The target is a DUF4440 domain-containing protein from Flavobacteriaceae.

Target sequence: MKNLLLIILLVLAGISTFKAQESITSEQREFEEMARTFQDNYNAGSEKCDEILEAYHRDARLTETAFSGPLKSFTYEQLLQFCPHLPKKEVIETTTEQKLLTSKLGYDYVSQLYIRKSIGDTVRETSSKIWEKRNGKWKIIHVNSLLNKVCK

Starting minibinder: SLKEELVAEVDALIEEAQAALDEAVETGSDDDEELEELSDALFWRAMDAYAVHPSDSERVEYKMEKAREVLDQIAEYRASR

A model of the two together, with the target as the first chain:
Amino acid sequence: MKNLLLIILLVLAGISTFKAQESITSEQREFEEMARTFQDNYNAGSEKCDEILEAYHRDARLTETAFSGPLKSFTYEQLLQFCPHLPKKEVIETTTEQKLLTSKLGYDYVSQLYIRKSIGDTVRETSSKIWEKRNGKWKIIHVNSLLNKVCK
Amino acid sequence: SLKEELVAEVDALIEEAQAALDEAVETGSDDDEELEELSDALFWRAMDAYAVHPSDSERVEYKMEKAREVLDQIAEYRASR
């Protein structure tokens, strides 16, 4: 009787631990898939503007340093102006790191080497994003980007 | 200031790029892919100029020259079609 009760308790504890670990892994995987989908839309350029703009919180903090210049900040309204000009990117290499920090907060790092086809140069764009889940939807609330040309 | 002067020049180029894009995708006609590509080039050349420190006058002028070259290409394209 004592040994059976102990066995049952150990099985129940193991089941609970497995379900908790599976839930965390599933949430991490969903965050990664969401971030990858955003990056694919961003790389496709202006034809995906509706999907790209939908991902941003209207009050998102958007910052960039480009070509060793000063840090610039952009508004959502400026993002609306930029998006129709967003190039389709010929991506040469991509490095990513996506980490779910809480069930409602995610870190998304992407570094891409790509060709800007409209002007024919090669750039490295590195971005760090914070995503927040609001009303069941992931929204970007903060971006910092670094953009540099790669000399041939 | 130099920053205010640079911002004003870049804004004018961005307005030209937006006008060219609006023309390229005008409702009721096929998209003009060449004008659309030129509008994107003008936009990003202007943004590249905006990224430079305003006091680095040689880099600013070089970047602005690249943007003006695209503006000339747009004018030539409009005249030729």

All structures and outcomes here are computed predictions, not measurements.

## Mutant 1: D40T

With D40T, the binder's predicted association with the target deteriorated. Threonine removed a charge from helix 2 and added a β-branch, which helices tolerate poorly. Neither design could be placed reliably on the target, so contacts offered no explanation. The starting design remained the reference, the best design so far.

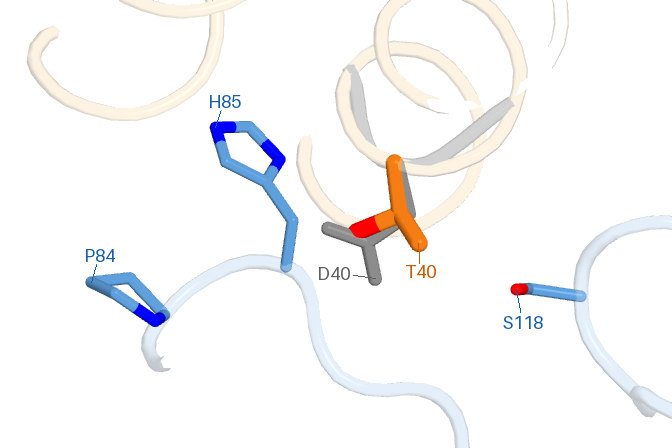
D40T, with the old side chain gray, the new one orange, and target P84, H85 and S118 blue. The close-ups each come from a single predicted structure, whose polar contacts are dashed; a bond that most other predictions lack is treated as absent in the text.

## Mutant 2: F43L

Carrying F43L, the binder was predicted to attach less firmly. Helix 2 lost an aromatic ring and perhaps useful packing surface, though the binding geometry remained uncertain.

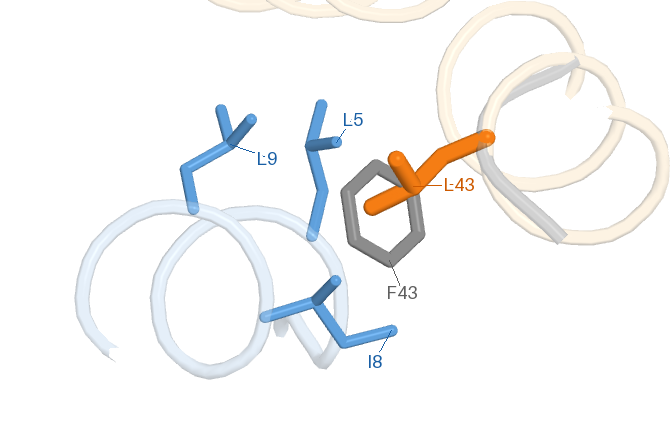
F43L with target L5, I8 and L9, the old binder overlaid on the new pose.

## Mutant 3: R45K/R59K

R45K/R59K was computed to be roughly affinity-neutral and was not kept. Both edits, in helices 2 and 3 respectively, preserved positive charge, and no dependable pose emerged.

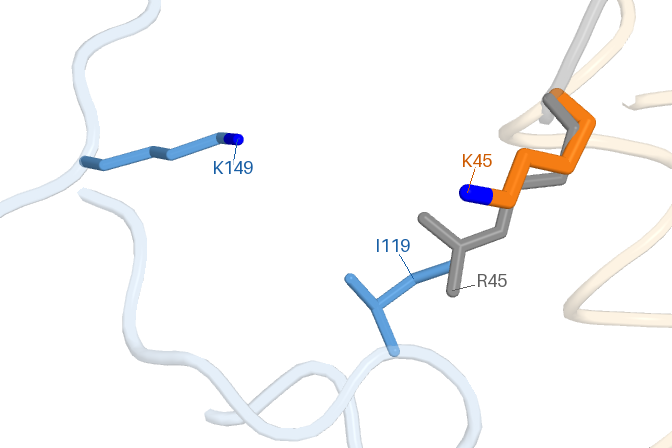
R45K with target I119 and K149.

## Mutant 4: A41M

With A41M, the modelled association weakened. A long side chain replaced a methyl group on helix 2, but without a trustworthy pose, crowding was only a guess.

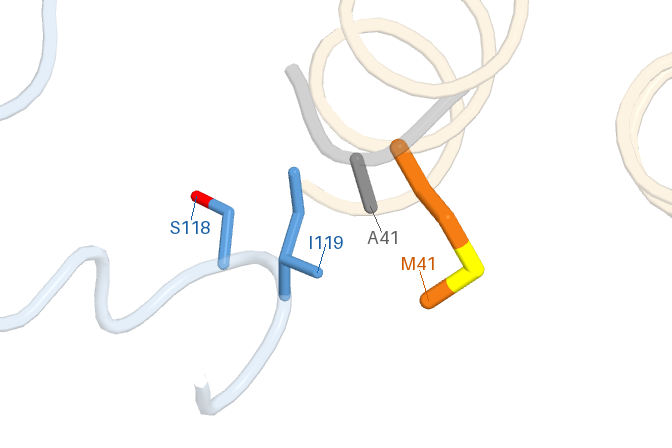
A41M with target S118 and I119.

## Mutant 5: S39A

The S39A binder was expected to hold the target less firmly. Helix 2 lost a hydroxyl, although alanine usually favors helices. The unsettled pose left this result unexplained.

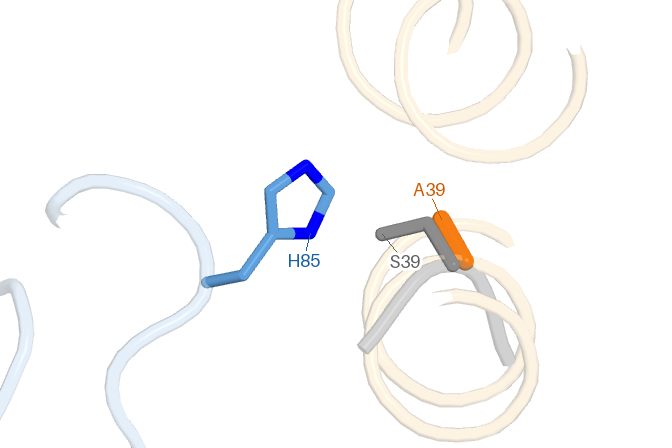
S39A with target H85.

## Mutant 6: A17S

A17S was an affinity-reducing edit in the prediction. Serine may have made helix 1 less stable, but there were no reliable contacts to examine.

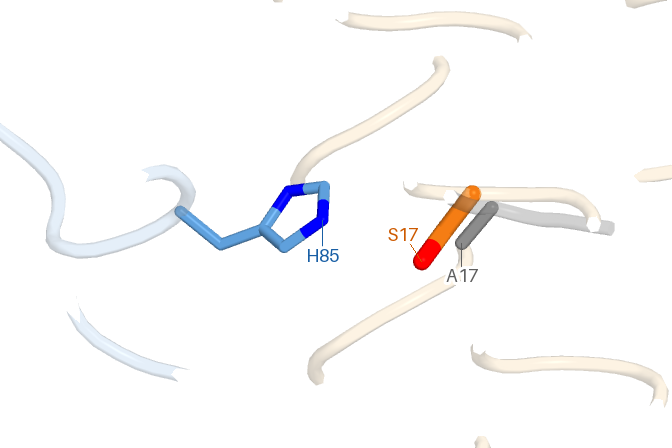
A17S with target H85.

## Mutant 7: L21F/Y50S

With L21F/Y50S, the computed association worsened. Helix 1 gained an aromatic ring while helix 2 lost one. Placement stayed uncertain, and the two effects could not be separated.

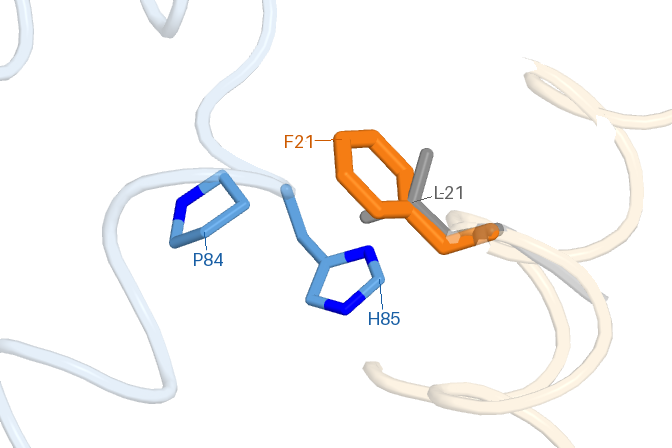
L21F with target P84 and H85.

## Mutant 8: D40M

Carrying D40M, the binder was predicted to attach more loosely. A flexible hydrophobic side chain, like threonine before it, failed to replace the helix 2 aspartate or settle the pose.

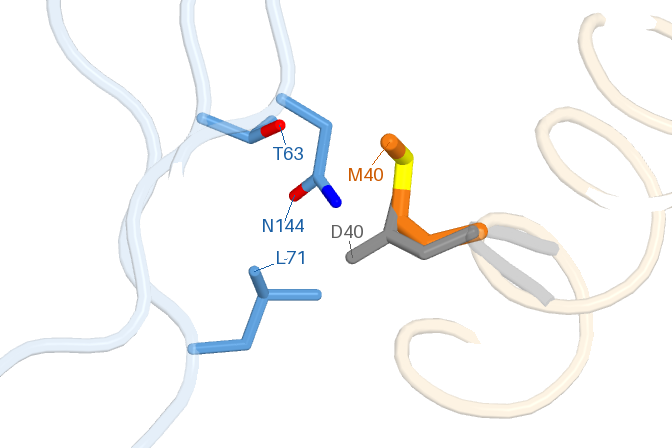
D40M with target T63, L71 and N144, the old binder overlaid on the new pose.

## Mutant 9: D48S

D48S reduced the predicted affinity. A small hydroxyl replaced a carboxylate on helix 2, suggesting that the charge was useful, although no partner could yet be assigned.

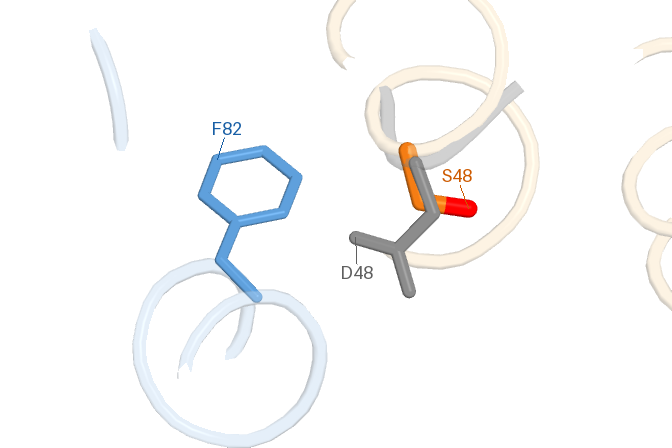
D48S with target F82, the old binder overlaid on the new pose.

## Mutant 10: Q18H

With Q18H, the modelled association declined. A flexible amide on helix 1 became a stiffer ring, again without interpretable contacts. The starting design was still the reference.

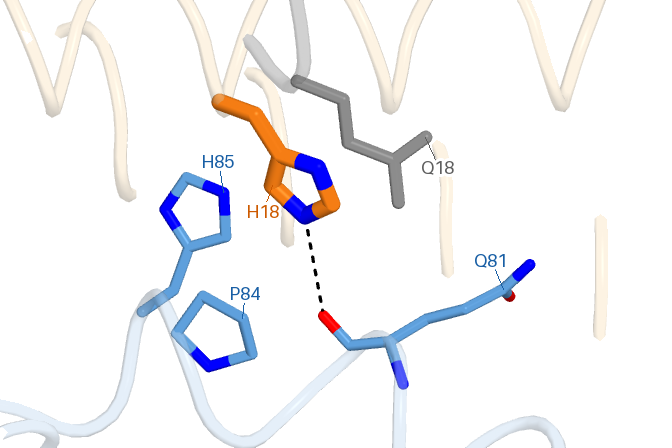
Q18H with target Q81, P84 and H85.

## Mutant 11: D11E/D40E

Carrying D11E/D40E, the binder was predicted to attach far more firmly, and it became the reference. Each edit kept the negative charge and added one methylene, and a well-defined pose now appeared.

On helix 2, E40 lay against target P87 and S118 and hydrogen-bonded to the serine. On helix 1, E11 made no consistent target contact. The longer reach of E40 was therefore a plausible cause, but neither edit was tested alone.

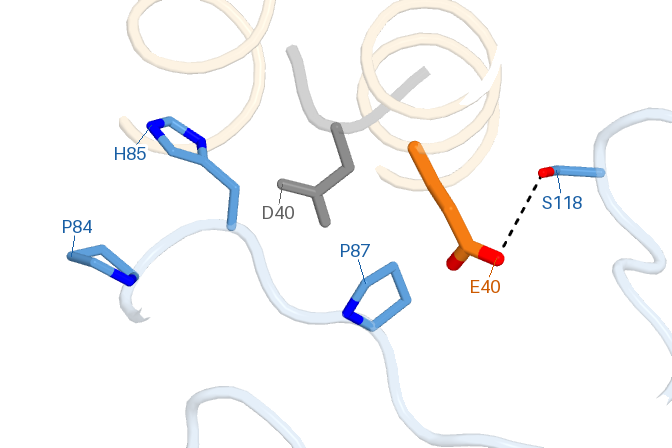
D40E with target P84, H85, P87 and S118.

## Mutant 12: W44E/Y50L

W44E/Y50L was computed to be strongly affinity-reducing. In the reference, binder W44 rested against target P87, R116 and I119, while binder Y50 met target F74 and made a backbone hydrogen bond to target K72. Replacing both helix 2 aromatics left the binder without a settled pose. Lost ring packing was a likely cause, with each edit's share unknown.

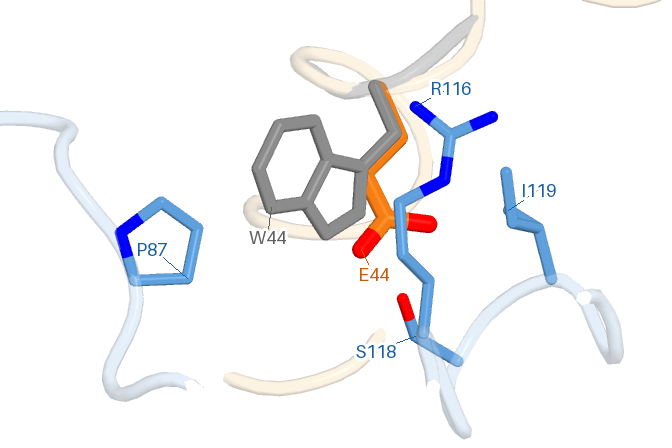
W44E with target P87, R116, S118 and I119, the mutant overlaid on the earlier pose.

## Mutant 13: H53A

With H53A, the predicted association improved greatly, and the edit was carried forward. This binder loop position made a backbone hydrogen bond to target K72 both before and after.

The differences lay elsewhere. Binder D22 gained a hydrogen bond to target H85, binder A41 gained a backbone hydrogen bond to target S118, and binder Y50 settled against target K72. Binder R45 also no longer sat near the like charge of target K149. Removing the bulky ring may have let the whole binder seat more closely.

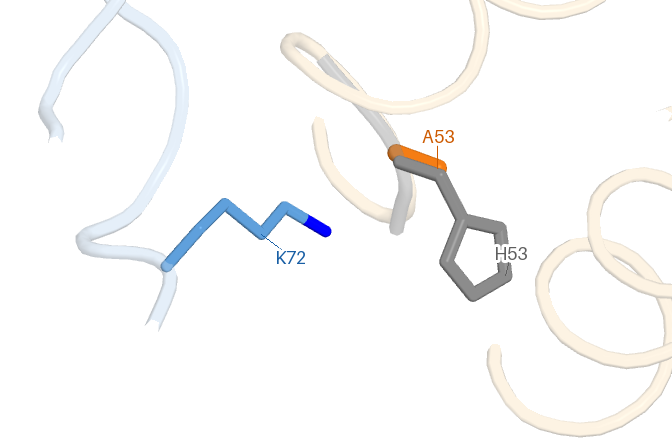
H53A with target K72.

## Mutant 14: K63Y

Carrying K63Y, the binder was expected to attach more firmly, and it became the reference. On helix 3, K63 had placed a positive charge near target K149, whereas Y63 formed a hydrogen bond with that lysine. The gain probably came from exchanging a repulsion for a favorable polar contact.

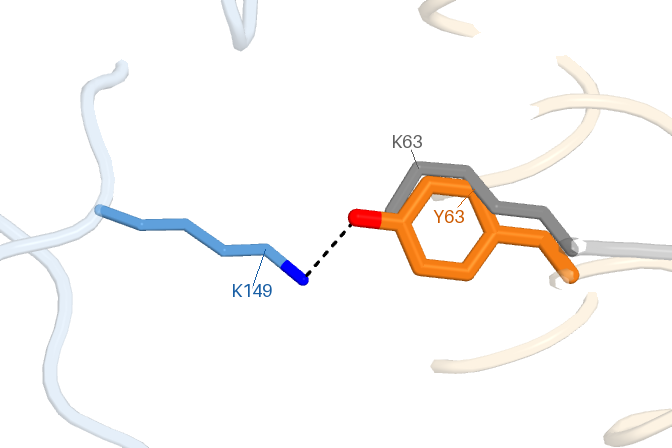
K63Y with target K149.

## Mutant 15: V25I

V25I was about affinity-neutral in the prediction and was not kept. On helix 1, valine had only grazed target P84 and H85. Isoleucine made fuller contact with that proline, but the extra methyl group apparently added little.

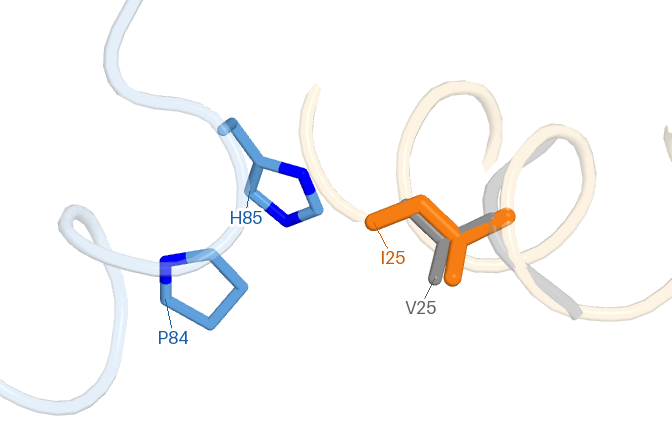
V25I with target P84 and H85.

## Mutant 16: E40A/A53L

With E40A/A53L, the modelled association deteriorated sharply. Binder A40 lost the glutamate's contact with target P87 and merely brushed target H85 and S118. In the binder loop, L53 retained the backbone bond to target K72.

Binder L21, F43 and W44 gained packing with target P84, F82 and L86, respectively. However, hydrogen bonds vanished between binder Q18 and the target Q81 backbone, binder D22 and target H85, and the binder A41 backbone and target S118. The added nonpolar contact apparently did not repay these losses, and either edit could have shifted the fit.

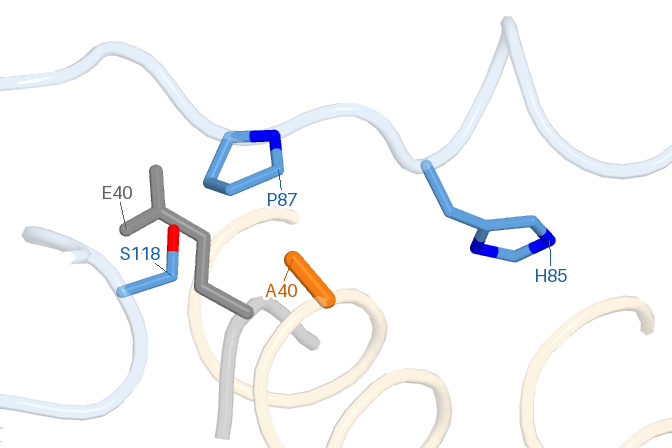
E40A with target H85, P87 and S118.

## Mutant 17: W44S

The W44S binder was predicted to attach less firmly. Tryptophan had spanned target P87, Y114, R116 and I119, while serine only skimmed that patch and lost Y114 altogether. Binder F43 shifted from target L86 to F82, binder M47 reached target F74, and binder R45 again approached the positive target K149. This single edit supported a role for the broad indole ring in covering the patch.

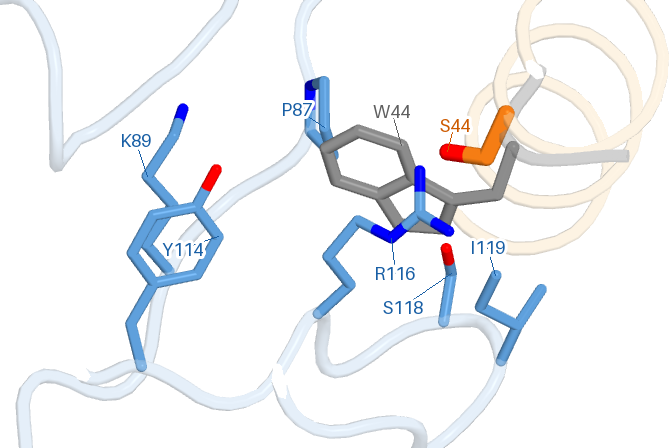
W44S with target P87, Y114, R116 and I119.

## Mutant 18: E40M

E40M greatly reduced the computed affinity. Binder E40 had rested on target P87, but with methionine the binder could no longer be placed reliably. Methionine offered similar length without charge, and the original aspartate offered charge with less reach, so this position seemed to need both.

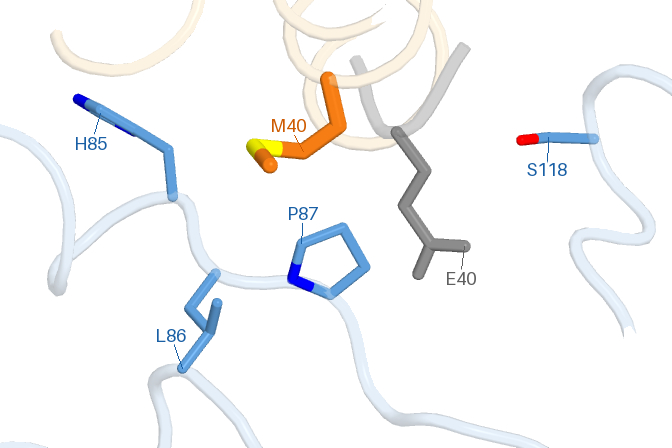
E40M with target H85, L86, P87 and S118, the mutant overlaid on the earlier pose.

## Mutant 19: E40G/F43V

With E40G/F43V, the predicted association fell steeply, and the reference stood. Binder E40 had touched target P87, and binder F43 had covered target H85, L86 and P87, but the mutant had no dependable pose. Both edits removed contact surface and could have destabilized helix 2, so neither could be blamed alone.

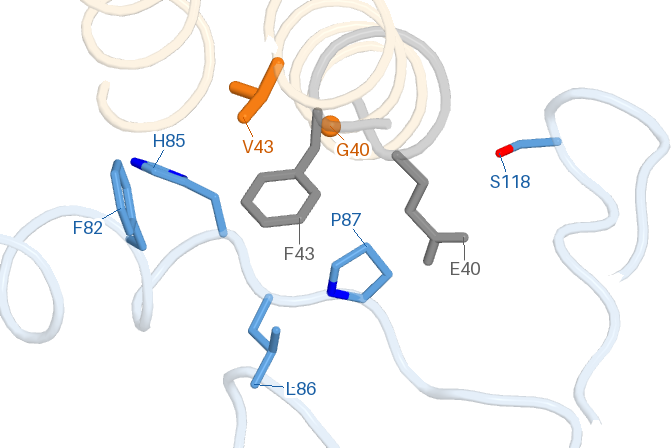
E40G/F43V with target F82, H85, L86, P87 and S118, the mutant overlaid on the earlier pose.

## The final design

The best design was mutant 14, carrying D11E/D40E/H53A/K63Y. It was predicted to bind far better than the start, with a confidently modelled interface.

Final sequence: SLKEELVAEVEALIEEAQAALDEAVETGSDDDEELEELSEALFWRAMDAYAVAPSDSERVEYYMEKAREVLDQIAEYRASR

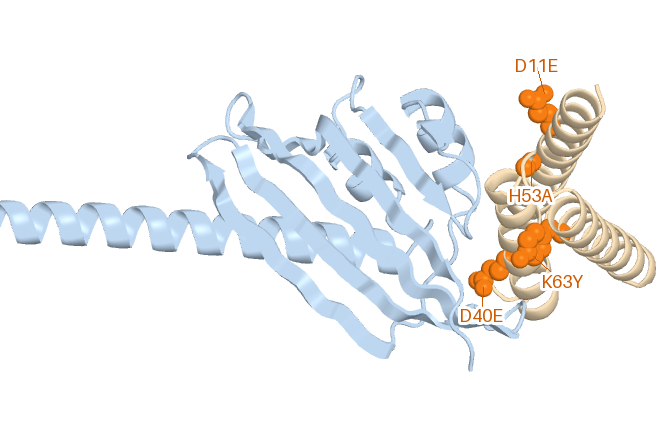
The final complex, with the target pale blue, the binder pale orange and the side chains that differ from the start as orange spheres.

## What this target wants

The predictions favored an interface centered on binder helix 2, with glutamate at 40 against target P87, phenylalanine at 43 over target H85, L86 and P87, and tryptophan at 44 across target P87, Y114, R116 and I119. Binder D48 formed salt bridges with target R116 and K149, despite lying near target D121. The small binder A41 fitted against target S118, and binder Y50 lay on target K72 and F74, although position 50 was never edited alone.

Around this core, the models favored hydrogen-bonding side chains: binder Q18 and D22 toward target H85, and a neutral tyrosine at binder 63 toward target K149. Alanine suited binder position 53, where the backbone made the contact.

The predictions argued against shrinking the helix 2 aromatics, replacing binder Q18, E40 or D48, enlarging binder A41, or placing positive charge beside target K149. Extra hydrophobic contact alone did not ensure better predicted binding.